Reading mutations in a nanobody against a Hyphomicrobiales DNA-binding protein

The starting design is a nanobody directed at a DNA-binding protein from Hyphomicrobiales, possibly a single domain of it.

Target: MQTIADIFDAFGGSSAVARVLGVGASTASEMKRRGNIPPKYWMGIVEGAKRLDLPGVTYEALAKIHAGAVGGAPGAVSDQAPEASEAAQ

Starting nanobody: QVQLVESGGGLVQPGGSLRLSCAASGSIFIFNLMGWYRQAPGEQRESVASMFSKGTTNYADSVKGRFTISRDNAKNTVALQMNSLKPEDTAVYYCHALDLEGLSSTKYWGQGTQVTVSS

The two are predicted to dock like this:
């Protein structure tokens, strides 16, 4: 997993992610378009992937993708690396 | 209805190569995930390599750099190129496919093909 789009493709698209998270279709489409999943949704993403048996959708993958965005661009800075590290333990 | 058929297993010397193939029949759609699992005697079945329909791959750490997964979505086939084989790669290799439907998944398994790495 290298991008947010890769995560969405693993689930089968924005409609599938919306159903997994229990959010509106536009909310999921906006996450994909912006390349950012707010940290409040990370547990839903990881647990949904486990339930569906989707490999490579992990807290580490999410943290790496978002850390890359912080390092390269100012925008999507809902960096939860410290919080995600605590949750992963 | 959906059947996964593996081929290409066999006996090979350490350091050798094999290419496994798997074809899916009875399906008119592209699986969300296709991949390979293996099970050695006395061990649990483990994931080896997988590929999503859009090309994202995952490998077990023990095979990274030695194995390469590929897919042909138009033919509903998946292949595993296994290089630099070691005795610990000896196992039954199973083709696996996964289709997503709503909040659940449907999983498909092949019958398995034996890979033996021995002098």
């Amino acid at each position: 997993m290298q991008t947010i789009a890769d995560i969405f493709d693993a689930f089968g698209g924005s409609s599938a992610v919306a159903r997994v998270l229990g959010v509106g279709a536009s909310t999921a489409s906006e996450m994909k378009r912006r390349g950012n999943i707010p940290p409040k949704y990370w547990m839903g993403i990881v647990e949904g992937a486990k339930r569906l048996d989707l490999p490579g959708v992990t807290y580490e993958a999410l943290a790496k993708i978002h850390a890359g965005a912080v390092g390269g661009a100012p925008g999507a800075v809902s960096d939860q690396a410290p919080e995600a590290s605590e949750a992963a333990q | 209805q959906v059947q996964l058929v593996e081929s290409g297993g066999g006996l090979v010397q350490p350091g050798g190569s094999l290419r496994l193939s798997c074809a899916a029949s009875g399906s008119i759609f592209i699986f969300n995930l296709m991949g390979w699992y293996r099970q050695a005697p006395g061990e649990q079945r483990e994931s080896v390599a997988s590929m999503f329909s859009k090309g994202t791959t995952n490998y077990a750490d023990s095979v990274k750099g030695r194995f390469t997964i590929s897919r042909d979505n138009a033919k509903n086939t998946v292949a595993l190129q296994m290089n630099s084989l070691k005795p610990e790669d000896t196992a039954v290799y199973y083709c696996h496919a996964l289709d997503l439907e709503g909040l659940s998944s449907t999983k498909y398994w092949g019958q398995g093909t034996q890979v033996t790495v021995s002098s």

Numbering runs sequentially along each chain, without an antibody scheme. All structures and outcomes here are model predictions, untested by experiment.

The binder's L33, F52 and N58 gather around target P55, with F52 also reaching target M1, A10 and L54. In CDR3, L100 and L103 cover helical residues including target F11, V20 and L52, while K107 pairs with target D53. Each candidate mutates the incumbent, the best design so far.

1. Problem: Is the binder predicted to bind better with K107Q in CDR3? Solution: No, far worse. Lysine forms a salt bridge with target D53, which neutral glutamine cannot do. The candidate has no reliable pose, suggesting that this charge pair anchors the loop.

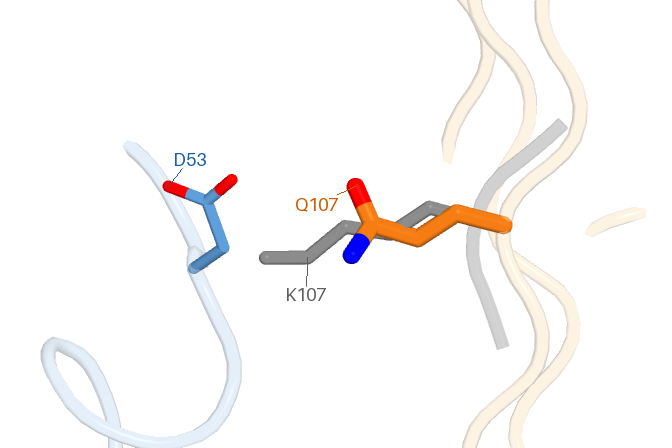
K107Q laid onto the incumbent's pose near target D53, with the old side chain gray, the new orange and target residues blue. Here and below, any dashes link polar atoms that lie close in one sampled model; the text counts only contacts that most of the models share.

2. Problem: Determine whether L33Y, in CDR1, retains, exceeds or falls short of the incumbent's predicted binding. Solution: It falls short. Tyrosine meets target P55 as leucine does, but binder L98 and K107 lose their contact and salt bridge, respectively, with target D53. The larger ring may nudge CDR3 aside.

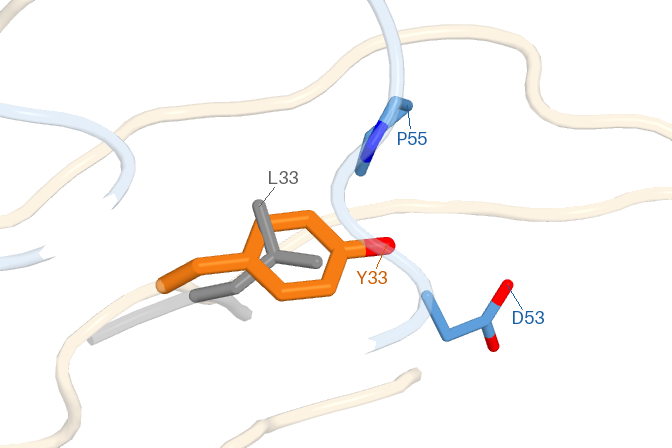
L33Y with target D53 and P55.

3. Problem: Does N32D+N58R, spanning CDR1 and CDR2, represent a predicted improvement? Solution: No, a large regression. In the incumbent, N32 grazes target G12 and N58 rests against target P55. With both positions charged, no dependable pose emerges, and either mutation could be responsible.

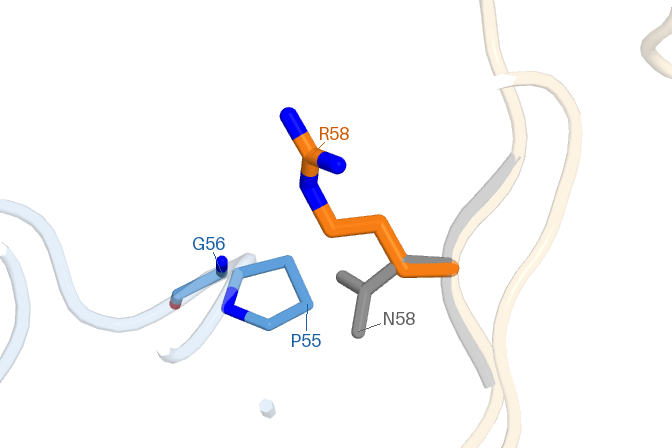
N58R laid onto the incumbent's pose near target P55 and G56.

4. Problem: What does N58V, in CDR2, do to predicted affinity? Solution: It raises it greatly. Valine keeps target P55 and adds G56, plausibly suiting this nonpolar loop better than an amide. Binder N32 gains a hydrogen bond to the target's A10 backbone, while F52 and K54 gain contacts with target D9. This candidate becomes the incumbent.

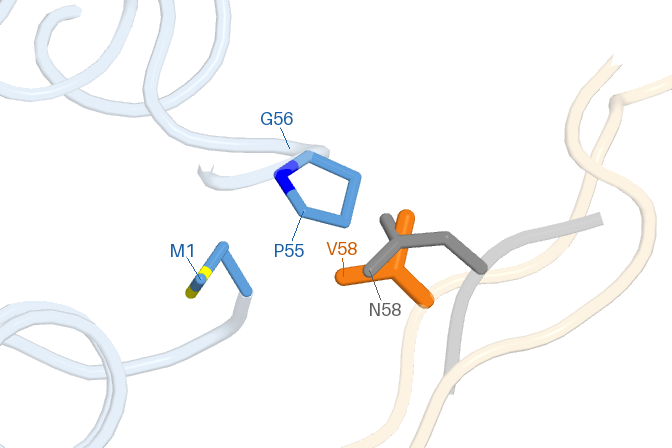
N58V with target M1, P55 and G56.

5. Problem: Is L98H+L100F, in CDR3, a gain or a loss for modelled binding? Solution: Seemingly a loss. Histidine trades target D53 and L54 for L52, hydrogen-bonding to its backbone; phenylalanine keeps target F11 and L52 and adds L54. However, binder N32, L33 and G55 lose contacts, so the rings together may tilt the nanobody.

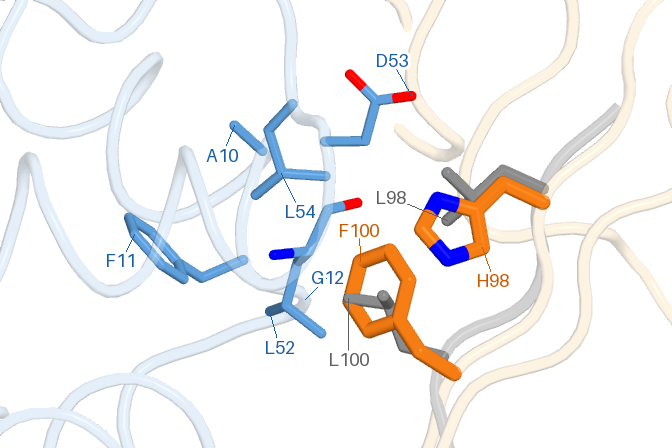
L98H+L100F with target F11, L52, D53 and L54.

6. Problem: Should G55Y, in CDR2, be prioritized when choosing binders to make? Solution: No; predicted binding falls sharply. Glycine's backbone hydrogen-bonds to target D9, whereas the tyrosine candidate finds no convincing pose. The turn may need glycine's flexibility or lack room for a ring.

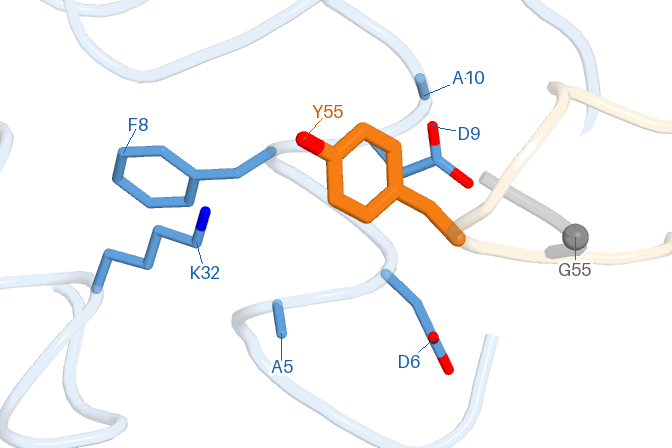
G55Y laid onto the incumbent's pose near target D6, D9 and K32.

7. Problem: Is the binder predicted to bind better with L98I+L103I in CDR3? Solution: No, about the same. I98 keeps target D53 but loses L54, and I103 keeps target R19 but loses V20. Hydrogen bonds from binder G55 and S105 also disappear. These losses do not explain the tie, though both side chains remain hydrophobic. The incumbent stays.

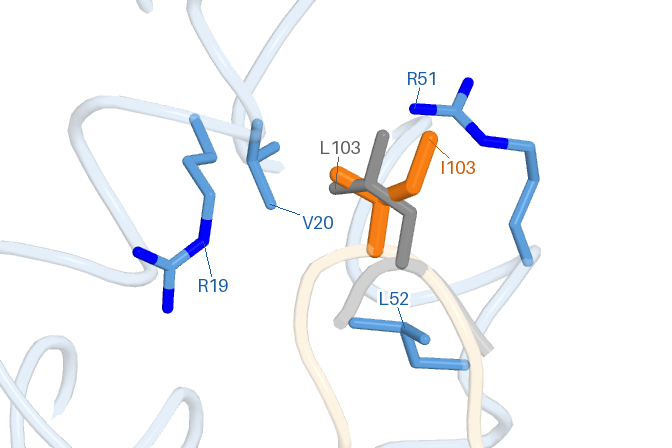
L103I with target R19, V20, R51 and L52.

8. Problem: Determine whether K54S, in CDR2, retains, exceeds or falls short of the incumbent's predicted binding. Solution: It falls short. Serine removes a like charge near target K32 and still touches target D9, but the backbone hydrogen bond to D9 goes, and binder N32 and F52 lose contacts. Lysine's support of the loop apparently outweighs any repulsion.

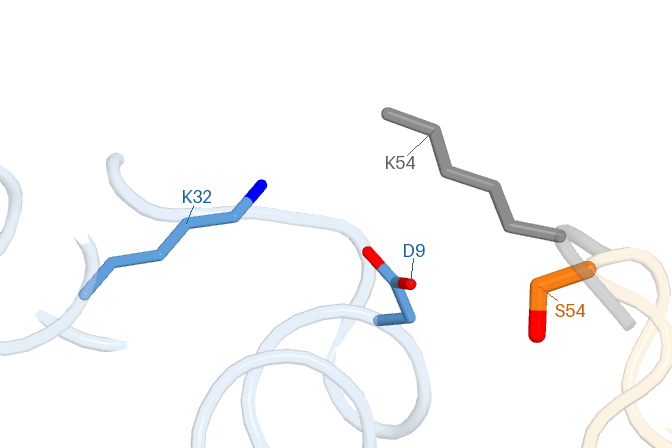
K54S with target D9 and K32.

9. Problem: Does S50R, in CDR2, represent a predicted improvement? Solution: No, a severe regression. Serine only brushes target P55, and with arginine the complex cannot be placed reliably. A long, charged side chain probably crowds this nonpolar spot.

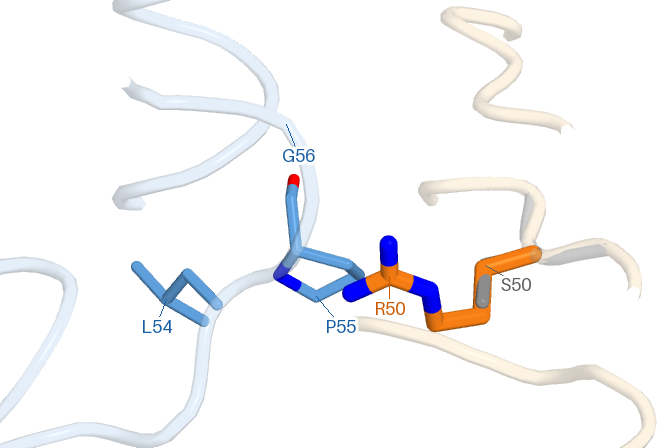
S50R laid onto the incumbent's pose near target L54, P55 and G56.

10. Problem: What does T56S+L98F, spanning CDR2 and CDR3, do to predicted affinity? Solution: It reduces it greatly. T56 touches target M1 and hydrogen-bonds to D6 and D9, while L98 lies against target D53 and L54. The candidate lacks a trustworthy pose; the missing methyl, the added ring or both could be the cause.

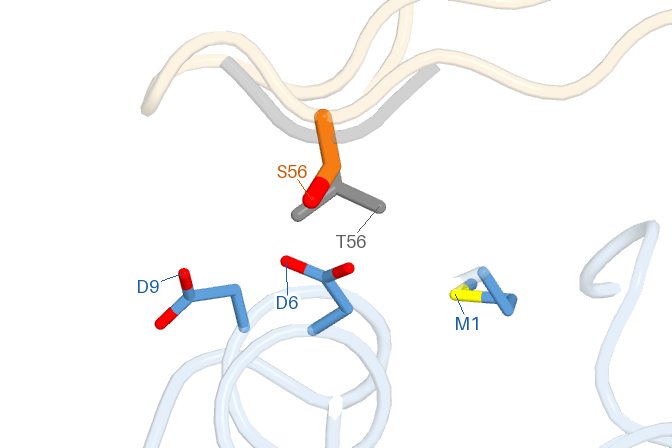
T56S with target M1, D6 and D9.

11. Problem: Is L33I, in CDR1, a gain or a loss for modelled binding? Solution: Seemingly a large loss. Isoleucine keeps target P55 and adds L54, but binder F52 loses that same L54, and binder N32 loses its hydrogen bond. Branching near the backbone may displace more useful neighbors.

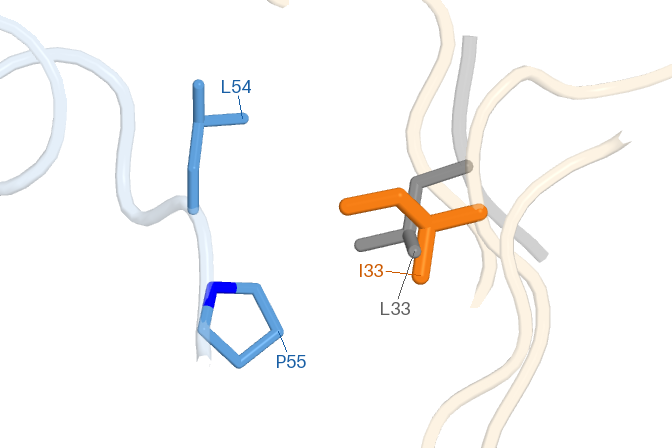
L33I with target L54 and P55.

12. Problem: Should T56N, in CDR2, be prioritized? Solution: No; predicted binding falls. Asparagine merely touches target D6, giving up M1 and the hydrogen bonds to D6 and D9, and binder F52 and K54 lose contacts too. Threonine's hydroxyl and methyl seem better matched to aspartates beside a methionine.

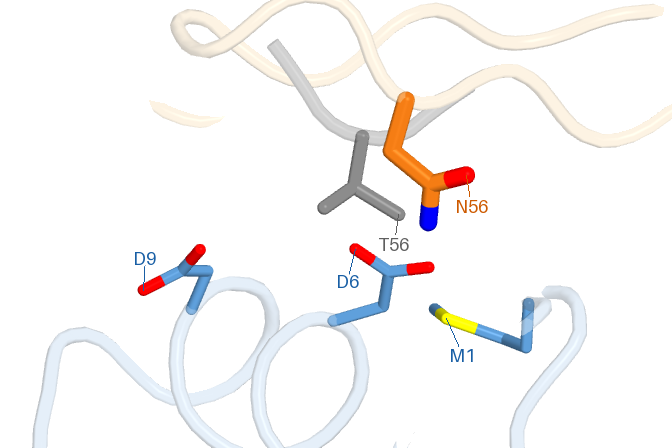
T56N with target M1, D6 and D9.

13. Problem: Is the binder predicted to bind better with F52M+L98I, spanning CDR2 and CDR3? Solution: No, far worse. Methionine keeps target D9, A10 and P55 but loses M1 and L54; I98 also loses target L54. Since L98I is tolerated in candidate 7, suspicion falls on the missing ring, although neither mutation is isolated.

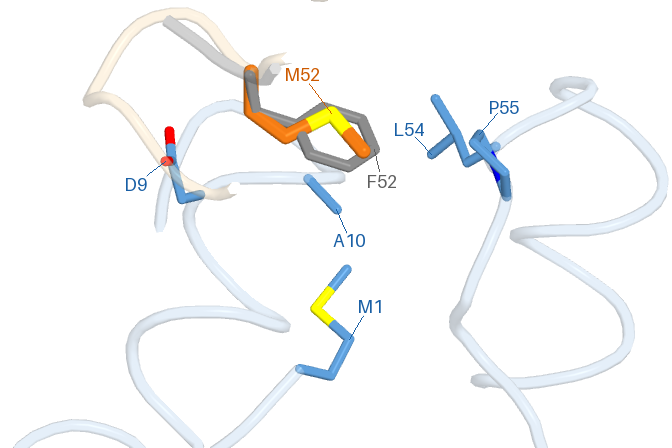
F52M with target M1, D9, A10, L54 and P55.

14. Problem: Determine whether F52N, in CDR2, retains, exceeds or falls short of the incumbent's predicted binding. Solution: It falls far short. Phenylalanine spans target M1, D9, A10, L54 and P55, while asparagine yields no credible pose. A small amide presumably cannot fill this largely hydrophobic patch.

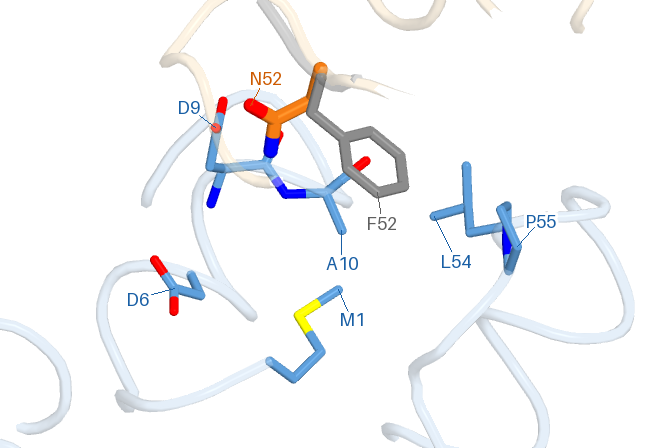
F52N laid onto the incumbent's pose near target M1, A10, L54 and P55.

15. Problem: Does F52Y+S53R, in CDR2, represent a predicted improvement? Solution: Yes, an improvement. Tyrosine preserves the ring's hydrophobic contacts and adds a hydrogen bond to the target's P55 backbone, though Y52, K54 and G55 loosen from target D9. S53 skims that aspartate, whereas R53 makes no lasting contact. The new hydroxyl is a plausible cause, but is not tested alone. Both mutations enter the incumbent.

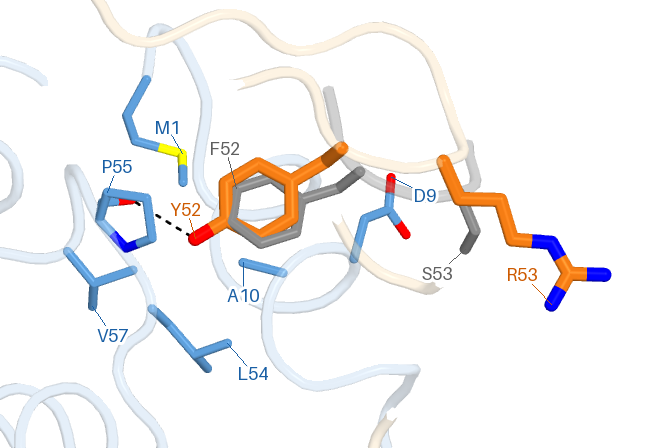
F52Y+S53R with target M1, D9, A10, L54 and P55.

16. Problem: What does L33A, in CDR1, do to predicted affinity? Solution: It raises it. Alanine gives up target P55, and binder Y52 no longer nestles against that proline, but Y52 and K54 regain their contacts with target D9. Given the tyrosine and isoleucine results here, less bulk may let CDR2 settle. L33A joins the incumbent.

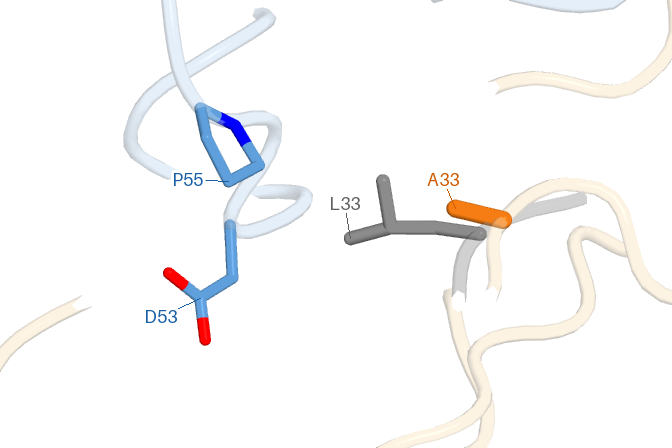
L33A with target D53 and P55.

17. Problem: Is Y52G+G55P, in CDR2, a gain or a loss for modelled binding? Solution: Seemingly a heavy loss. Y52 covers the patch around target A10 and L54, and G55 sits at the edge of target D9. Removing the ring while stiffening the turn leaves no reliable pose, and the effects cannot be separated.

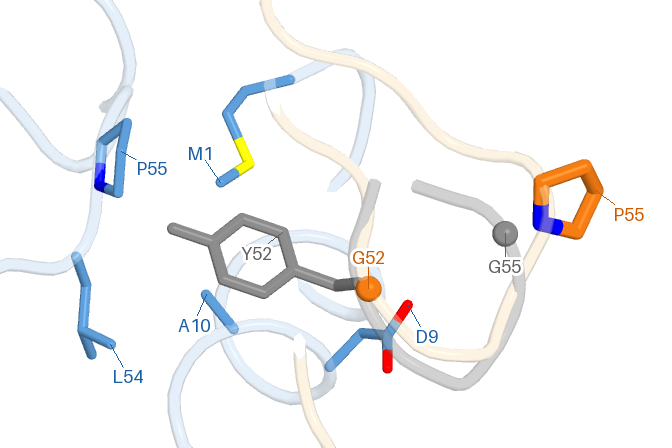
Y52G+G55P laid onto the incumbent's pose near target D9, A10, L54 and P55.

18. Problem: Should N32Y, in CDR1, be prioritized? Solution: No; predicted binding falls steeply. Asparagine hydrogen-bonds to the target's A10 backbone; tyrosine extends this to D9 and G12 and touches L54. Yet binder Y52 loses target D9 and L54, binder K54 loses its hydrogen bond, and binder D61 nears the like-charged target E60. The new ring seems to compete with Y52.

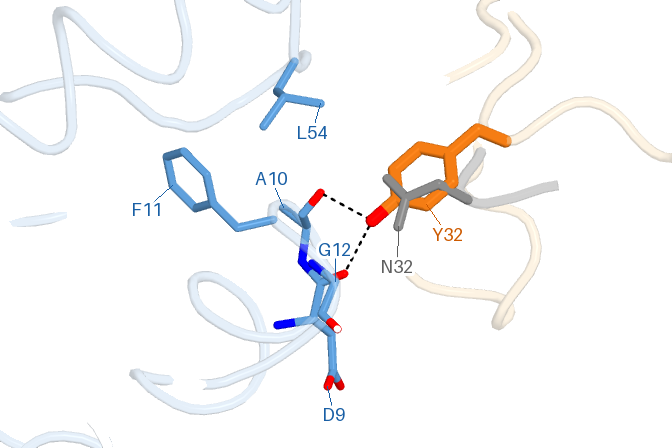
N32Y with target D9, A10, G12 and L54.

The best design overall is candidate 16, carrying L33A+F52Y+S53R+N58V. Its interface is modelled with confidence, and its predicted binding far exceeds the starting design's.

Final nanobody: QVQLVESGGGLVQPGGSLRLSCAASGSIFIFNAMGWYRQAPGEQRESVASMYRKGTTVYADSVKGRFTISRDNAKNTVALQMNSLKPEDTAVYYCHALDLEGLSSTKYWGQGTQVTVSS

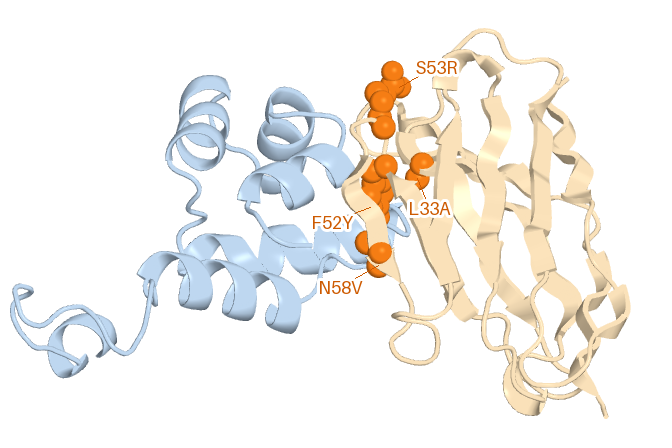
The final complex, with the target pale blue, the binder pale orange and side chains that differ from the start as orange spheres.

For this target, the predictions favor an interface centered on CDR2. Binder position 52 wants an aromatic ring over target M1, A10 and L54, with tyrosine also bonding to the P55 backbone. Position 58 favors compact, nonpolar valine beside target P55 and G56. Binder T56 and K54 supply hydrogen bonds to the acidic D6 and D9 region, and N32 reaches the target's A10 backbone. In CDR3, the models support aliphatic side chains at 98, 100 and 103, against target L54, F11, L52 and V20, and a positive charge at 107 opposite target D53.

The predictions disfavor bulk at binder positions 32, 33, 50 and 55, losing the ring at 52, and neutralizing K107. Extra contacts at one position tend to go unrewarded when they disturb these anchors.